# Mutating a nanobody against Regulator of microtubule dynamics protein 1

The target is Regulator of microtubule dynamics protein 1, from Gemmatimonadota.

Target sequence: MHPDVQLRHYQAALAIDSLSYQANWKAARAIADVAKQIQGNADSLKLRRDSLYAVGRTYAERAVRADSGAADGHYAVAMVLGRLSRTKGSKERVRYAKIIYDEATRAVQINPNHNFAHHVLGAWNAEVERLSGFQRFFAKALFGGGFMSKANWDDAVAHLERAVAIRPDWIYHRLELAQIYTDVGAYTKARAQLMAIPALPTQDVLDPQYRREAADLLEKIKNEKDQT

Starting nanobody (VHH), numbered sequentially along the chain: QVQLQESGGGLVQAGGSLRLSCTVSGRTDSSDFMGWFRQAAGKGREFVAAMVLGTGKTYHTDSVKGRFTISKDSAKNTMYLQMNSLKPEDTAVYYCAHFDVEDLLLSRNPNINWGQGTQVTVSS

A model of the two together, with the target as the first chain:
Amino acid sequence: MHPDVQLRHYQAALAIDSLSYQANWKAARAIADVAKQIQGNADSLKLRRDSLYAVGRTYAERAVRADSGAADGHYAVAMVLGRLSRTKGSKERVRYAKIIYDEATRAVQINPNHNFAHHVLGAWNAEVERLSGFQRFFAKALFGGGFMSKANWDDAVAHLERAVAIRPDWIYHRLELAQIYTDVGAYTKARAQLMAIPALPTQDVLDPQYRREAADLLEKIKNEKDQT
Amino acid sequence: QVQLQESGGGLVQAGGSLRLSCTVSGRTDSSDFMGWFRQAAGKGREFVAAMVLGTGKTYHTDSVKGRFTISKDSAKNTMYLQMNSLKPEDTAVYYCAHFDVEDLLLSRNPNINWGQGTQVTVSS
Repeated sequence: MHPDVQLRHYQAALAIDSLSYQANWKAARAIADVAKQIQGNADSLKLRRDSLYAVGRTYAERAVRADSGAADGHYAVAMVLGRLSRTKGSKERVRYAKIIYDEATRAVQINPNHNFAHHVLGAWNAEVERLSGFQRFFAKALFGGGFMSKANWDDAVAHLERAVAIRPDWIYHRLELAQIYTDVGAYTKARAQLMAIPALPTQDVLDPQYRREAADLLEKIKNEKDQT
Repeated sequence: QVQLQESGGGLVQAGGSLRLSCTVSGRTDSSDFMGWFRQAAGKGREFVAAMVLGTGKTYHTDSVKGRFTISKDSAKNTMYLQMNSLKPEDTAVYYCAHFDVEDLLLSRNPNINWGQGTQVTVSS
């Protein structure tokens, strides 16, 4: 299904009922899929992607207001802010990081089998752990980043392992888990995840890119020995 | 764009004092940070102290609080690190640094402008 067609479908539904829970979070997902297909680093393309993600944020926040007890709206907020944060300065990144953590945590509390929310939490833990102590010092001192002390590599691994266990044929889950295994020196496990990817079906618009990234990572770590 | 030049390193006895200087040239913004990092042999660079250029607000890592003082002389475009009560574990190459804190979290390797470094050696 083309993301553009899905987006127009849910936008039409929202023209009839702007408060529809299902239409809002599915529109947020569809517009994010449209935005991530815009490839390139030119400033005009970055602005176009960010414009679409900002509209997606509006949809995701409406979904949460419509039904705060349902998981997909919370996940949609976390997902869209993760995308938006990529172009923001440090103050906004720390502010978004708090919301991402809270919203993805809420999604998993409501639905413990929400594979995409587990992915978000795994990536969240890994991204925070990749920051130097110096970066975390100033995040805390200037931007309210004390909550970042909750991050740890064990949680990064556990959440991505859960995402893969729930949905083992989703290429991006395995790629992210392999990156996390690489970070922690578990190279045998990283290679196992990467070797599984070529046989998996193409499901996501970015899967061709993820397959290339997986092949590149496998080559990079082919001779690495596990670190205990 | 910003160029930094350290001076003032050397050999000093434990308990002694030393003042490092960093002369700044090029374009700076009042919201920018200037600071000091150090790198002991075989270790990564660690944060020591920093100052917001416009306000003069200072930050120090816990291991140097009360012993090290960061200051500036705006007329000379020079930042100082006064190091008192020096210990052998303070032995390192000290680097002057300039950075925009808004860019700090954009990547694992933030864009920091470094000086050339100056050796400080504290003998026991």

Every structure and binding outcome here is a computed prediction, with nothing measured.

## Design 1: p.Ala50Met and p.Phe99Thr

With p.Ala50Met in CDR2 and p.Phe99Thr in CDR3, predicted binding is weaker. In the starting binder, Phe99 rests against target Phe138, which Ala50 only grazes. The mutant has no reliable pose. Threonine may give up useful aromatic packing, or methionine may crowd the site. The start remains the parent sequence, on which the next design is built.

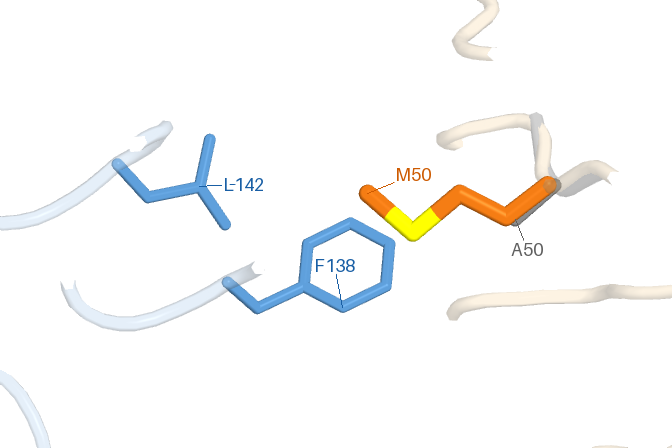
The p.Ala50Met mutation overlaid on the parent pose near target Phe138 and Leu142, with the old side chain gray, the new one orange and target residues blue. The close-ups each come from a single predicted structure, whose polar contacts are dashed; the text goes by what most predictions agree on, which may be fewer bonds.

## Design 2: p.Leu105Tyr and p.Ser107Asp

The CDR3 pair p.Leu105Tyr and p.Ser107Asp is predicted to destabilize the complex severely. Binder Leu105 lies against target Ser90, Leu131 and Gln135, while the backbone of binder Ser107 hydrogen-bonds to Gln135. The new contacts are uncertain, but a larger, hydroxyl-bearing ring or an added charge could disturb this closely fitted loop. Neither mutation is kept.

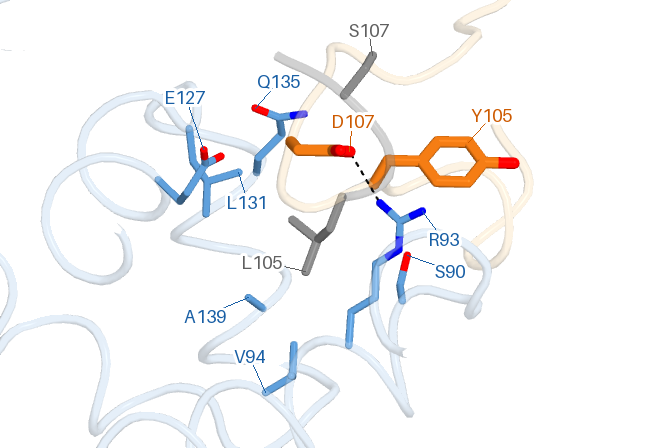
The p.Leu105Tyr and p.Ser107Asp mutations with target Ser90, Arg93, Leu131 and Gln135.

## Design 3: p.Ile112Val

By the model, p.Ile112Val in CDR3 makes the nanobody less likely to bind. Binder Ile112 contacts Phe134 on a target helix. Valine is one carbon smaller and may fall short of that ring, though no dependable pose confirms this. Isoleucine stays.

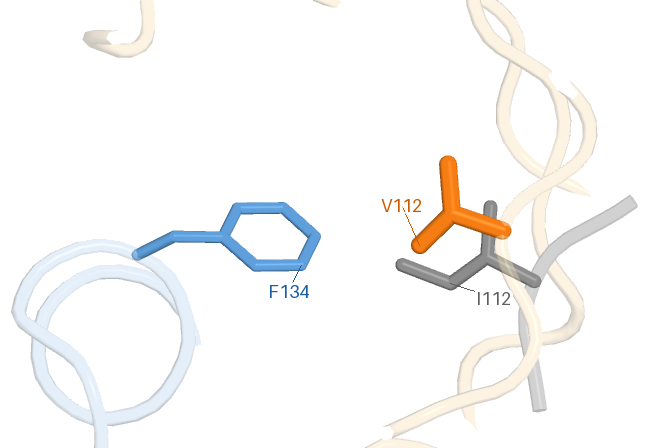
The p.Ile112Val mutation beside target Phe134.

## Design 4: p.Leu105Glu

The modelled interface deteriorates with p.Leu105Glu, and the mutation is dropped. The binder's leucine offers a nonpolar surface to target Leu131 and Gln135. Glutamate cannot be placed with confidence, but partly burying a carboxylate there would probably carry a desolvation cost.

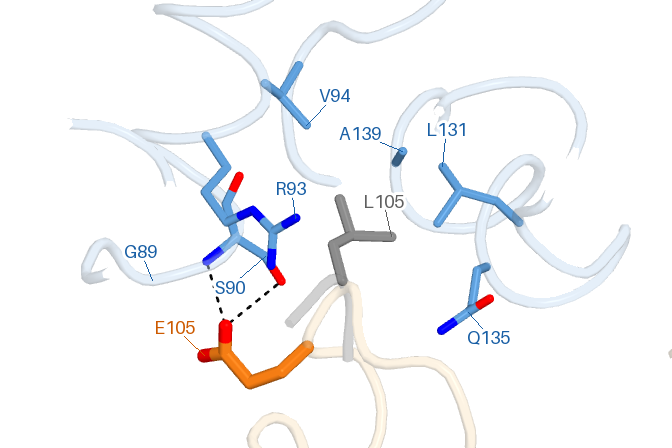
The p.Leu105Glu mutation among target Ser90, Arg93, Leu131 and Gln135.

## Design 5: p.Ala50Arg

Predicted binding is much weaker with p.Ala50Arg, so alanine is retained. Its methyl group sits at the edge of target Phe138, and the mutant yields no trustworthy pose. Both long replacements, methionine and arginine, occur in poorer designs, which suggests limited room. Arginine also brings charge to a hydrophobic patch.

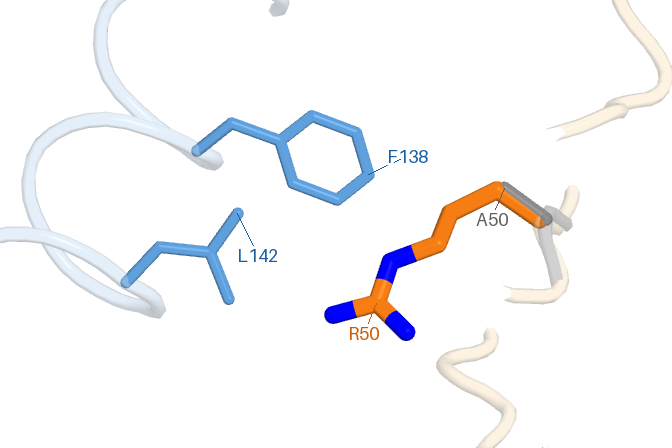
The p.Ala50Arg mutation superimposed on the parent pose, with target Phe138 and Leu142.

## Design 6: p.Tyr59Val and p.Ser107Leu

Combining p.Tyr59Val in CDR2 with p.Ser107Leu in CDR3 is predicted to destabilize the complex. Binder Tyr59 spans target Phe137, Phe138, Ala141 and Leu142, a helical face that valine is probably too small to cover. Leucine might also shift the binder backbone that bonds to target Gln135. The mutant's geometry is unresolved, and the parent sequence stands.

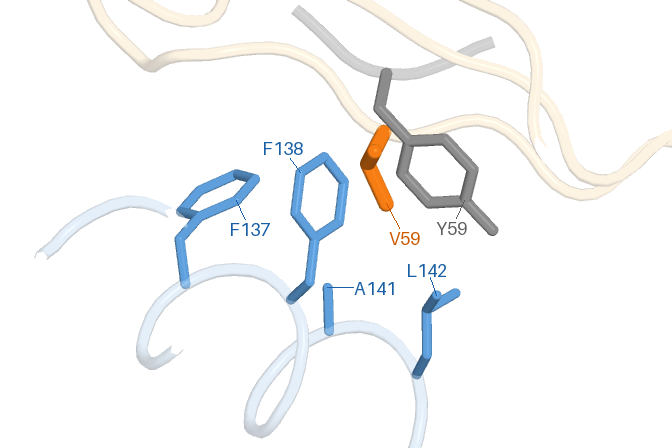
The p.Tyr59Val mutation facing target Phe137, Phe138, Ala141 and Leu142.

## Design 7: p.Val101Phe and p.Pro110Ser

A nanobody carrying p.Val101Phe and p.Pro110Ser in CDR3 is less likely to bind, by the model. Binder Val101 nestles against target Phe138, Leu142 and Phe143, and binder Pro110 meets target Gln135. No convincing pose emerges. Phenylalanine may be too bulky, or losing proline may loosen the loop. Both mutations are discarded.

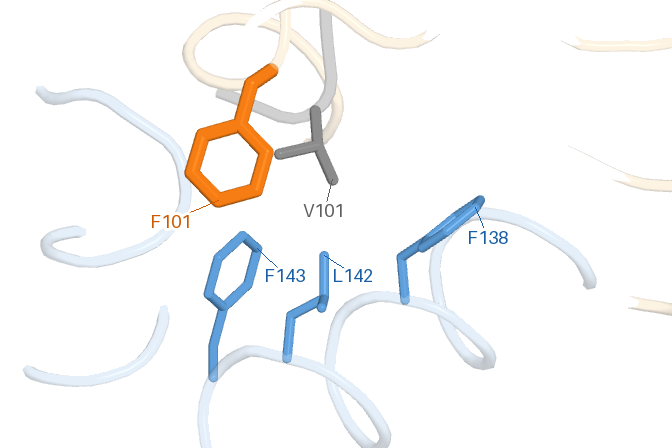
The p.Val101Phe mutation near target Phe138, Leu142 and Phe143.

## Design 8: p.Ile112His

With p.Ile112His, the modelled interface deteriorates. Histidine still contacts target Phe134, and binder Ala50 even gains packing against target Phe138, so the contacts alone do not explain the result. A polar imidazole may simply be a poorer partner for the phenyl ring than isoleucine, which is kept.

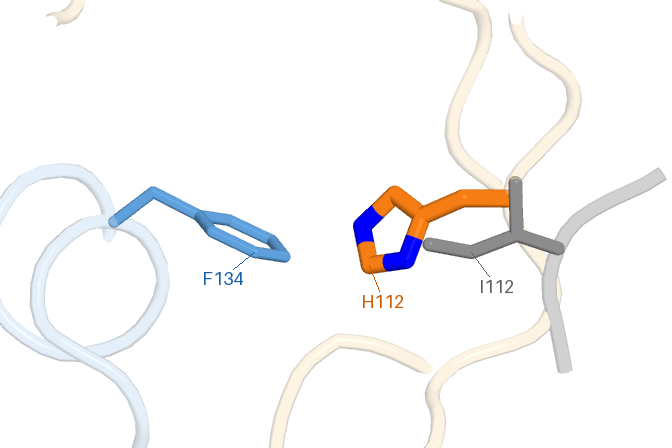
The p.Ile112His mutation next to target Phe134.

## Design 9: p.Phe99Leu

On its own, p.Phe99Leu makes predicted binding far weaker and is rejected. Leucine preserves hydrophobicity but removes the binder ring that meets target Phe138. Although the mutant cannot be positioned reliably, this result and the earlier threonine design both suggest that the site needs a broad, flat side chain.

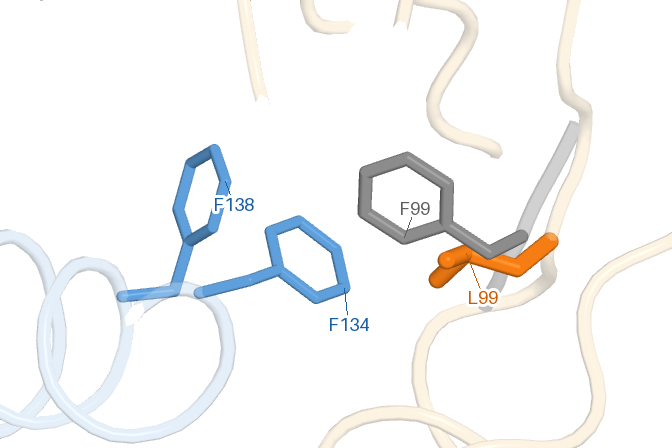
The p.Phe99Leu mutation laid over the parent pose, with target Phe134 and Phe138.

## Design 10: p.Leu106Phe and p.Ile112Thr

Together, the CDR3 mutations p.Leu106Phe and p.Ile112Thr are predicted to destabilize the complex. Binder Leu106 lies against target Gly89 and Arg93, and the new arrangement is uncertain. Threonine puts a smaller, more polar group where the binder meets target Phe134, which could account for the loss, but the two effects are not separated. The parent sequence is unchanged.

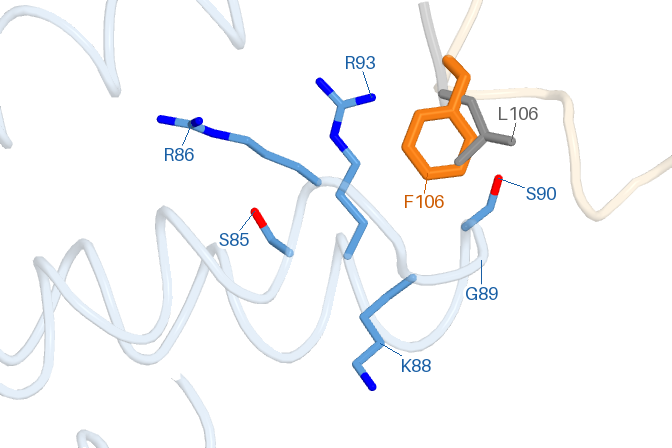
The p.Leu106Phe mutation near target Lys88, Gly89, Ser90 and Arg93.

## Design 11: p.Leu104Asp and p.Leu106Phe

Together, the CDR3 mutations p.Leu104Asp and p.Leu106Phe are predicted to stabilize the complex. Binder Leu104 packs against target Phe134, Gln135 and Phe138, whereas Asp104 only brushes target Ser90. Binder Phe106 reaches beyond the old leucine's site to contact target Ser90, Arg93, Val94, Leu131, Ala139 and Met148.

Neighbors take over the vacated surface: binder Val101 picks up target Phe134, and binder Leu105 gains target Phe138 and a backbone hydrogen bond to Gln135. The loop appears to rearrange, seating the ring in a largely hydrophobic pocket and perhaps leaving aspartate in water. Neither mutation can be credited alone, and both enter the new parent sequence.

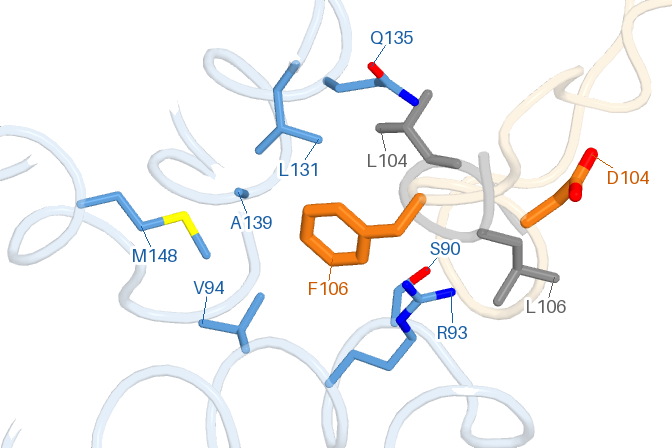
The p.Leu104Asp and p.Leu106Phe mutations with target Ser90, Arg93, Val94, Leu131, Gln135, Ala139 and Met148.

## Design 12: p.Tyr59Phe and p.Val101Gln

Adding p.Tyr59Phe and p.Val101Gln leaves the nanobody much less likely to bind, by the model. Phenylalanine keeps the ring that covers the target helix around Phe137, losing only a hydroxyl. Glutamine seems the harsher change, placing a polar amide where binder Val101 meets target Phe134 and Phe138. Without a credible pose this remains an inference, and neither is adopted.

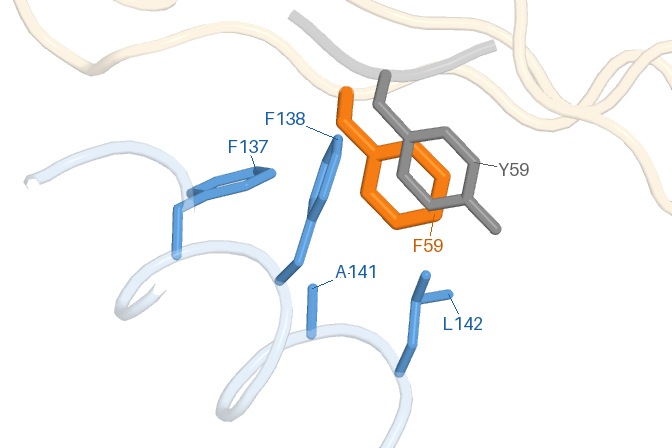
The p.Tyr59Phe mutation alongside target Phe137, Phe138, Ala141 and Leu142.

## Design 13: p.Ile112Val

In the current parent sequence, p.Ile112Val makes predicted binding much weaker. Isoleucine's packing against target Phe134 dwindles to a glancing touch, and binder Phe106 loses target Met148. Valine, histidine and threonine all appear in poorer designs, suggesting that both reach and hydrophobicity matter here. Binder Ile112 stays.

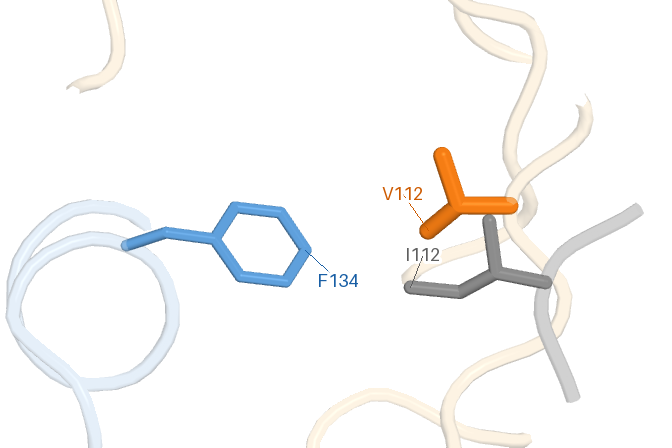
The p.Ile112Val mutation and target Phe134.

## Design 14: p.Leu105Ile

The modelled interface deteriorates with p.Leu105Ile. Binder Leu105 contacts target Ser90, Gln135, Phe138, Ala139 and Phe143. Isoleucine packs against target Phe134 instead, keeping the backbone hydrogen bond to Gln135 but losing the one to Ser90.

Binder Glu102 also loses a backbone bond to target Ser90, while binder Phe106 trades target Met148 for Gln135 and Phe143. Branching nearer the backbone probably alters how the loop sits, and leucine is retained.

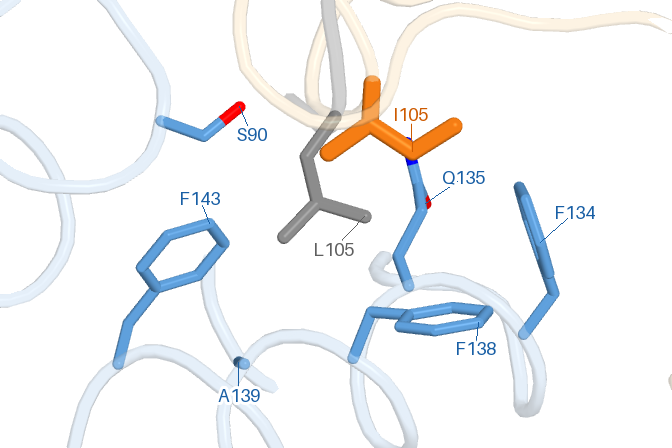
The p.Leu105Ile mutation amid target Ser90, Phe134, Gln135, Phe138, Ala139 and Phe143.

## Design 15: p.Tyr59His and p.Ser107Ala

Predicted binding is far weaker with p.Tyr59His and p.Ser107Ala. Of the tyrosine's partners, histidine keeps only target Phe137, and alanine lacks the serine's backbone bond to target Gln135. Binder framework residue Phe47 loses target Phe137 and Phe138, and binder Val101 loses its bond to target Ser90.

New contacts, including a salt bridge from binder Asp104 to target Arg93, evidently do not compensate. Such widespread changes suggest that the whole nanobody shifts. The pair is dropped.

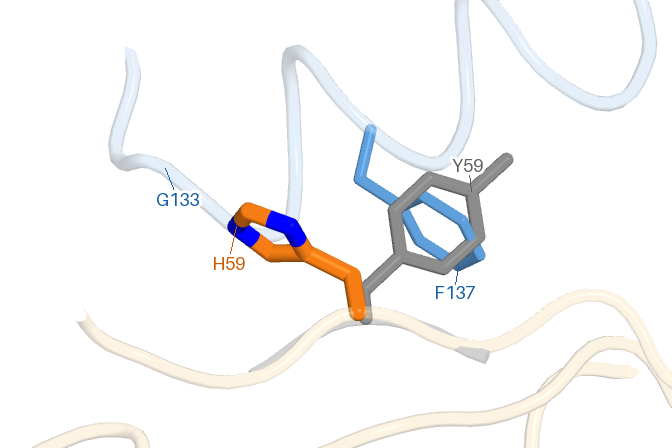
The p.Tyr59His mutation near target Gly133 and Phe137, with the parent binder overlaid on the new pose.

## Design 16: p.Val101Ile and p.Glu102Asp

The CDR3 mutations p.Val101Ile and p.Glu102Asp are predicted to destabilize the complex greatly. In the parent sequence, both positions hydrogen-bond through their backbones to target Ser90, and those bonds disappear. Binder Ile101 meets target Phe143 in place of Phe134 and Phe138, while binder Asp102 merely skims target Gly89. Even conservative changes seem able to displace this segment, and neither is carried forward.

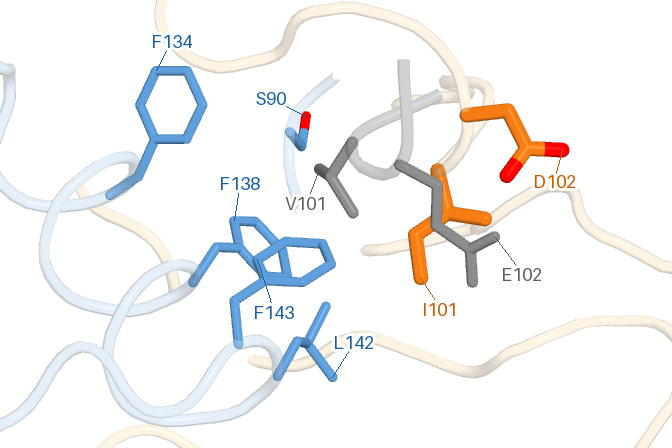
The p.Val101Ile and p.Glu102Asp mutations with target Ser90, Phe134, Phe138, Leu142 and Phe143.

## Design 17: p.Val52Arg

With p.Val52Arg in CDR2, predicted binding is stronger, and the mutation is kept. Valine has no consistent target contact, and arginine only grazes target Leu142, so direct contacts do not explain the gain.

The effect may be indirect. Binder Phe33 gains target Leu142, binder Val101 exchanges target Phe134 for Phe143, and binder Leu105 exchanges target Ala139 for Phe134. Binder Phe106 loses target Met148 here too, suggesting that this contact is dispensable.

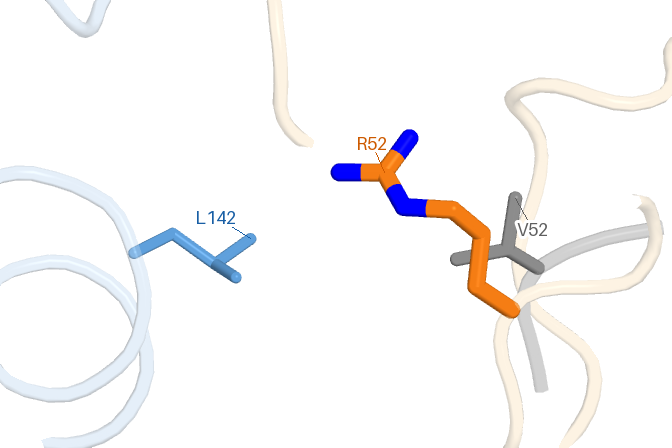
The p.Val52Arg mutation beside target Leu142.

## The final design and what the predictions favor

The best design overall carries p.Val52Arg, p.Leu104Asp and p.Leu106Phe. Its predicted binding is much stronger than that of the start, and its interface is modelled with confidence.

Final sequence: QVQLQESGGGLVQAGGSLRLSCTVSGRTDSSDFMGWFRQAAGKGREFVAAMRLGTGKTYHTDSVKGRFTISKDSAKNTMYLQMNSLKPEDTAVYYCAHFDVEDDLFSRNPNINWGQGTQVTVSS

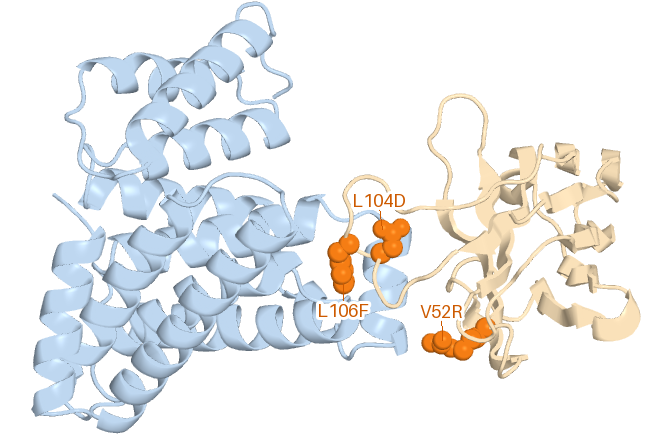
The whole final complex, with the target pale blue, the binder pale orange and side chains that differ from the start as orange spheres.

The predictions favor aromatic cover for the target's hydrophobic helix face, made of Phe134, Phe137, Phe138, Ala141 and Leu142. The binder supplies it through Phe33 in CDR1, framework Phe37 and Phe47, Tyr59 in CDR2 and Phe99 in CDR3. Aliphatic Val101, Leu105 and Ile112 complete the binder's packing, and their exact shapes seem to matter.

They also favor a CDR3 backbone that bonds to target Ser90 through binder Val101, Glu102 and Leu105, and to target Gln135 through binder Leu105 and Ser107. Binder Phe106, paired with Asp104, suits the pocket around target Val94, Leu131 and Ala139. Arginine is preferred to valine at binder position 52, for unclear reasons.

On the binder, the predictions argue against long side chains at position 50, loss of the ring at 99, smaller residues at 59, charge or altered branching at 105, and shorter or more polar residues at 112. Changes at 101, 102 and 107 also look risky, although these, like those at 59, are seen only in paired mutations. Added charge appears best kept at the rim, away from the hydrophobic center.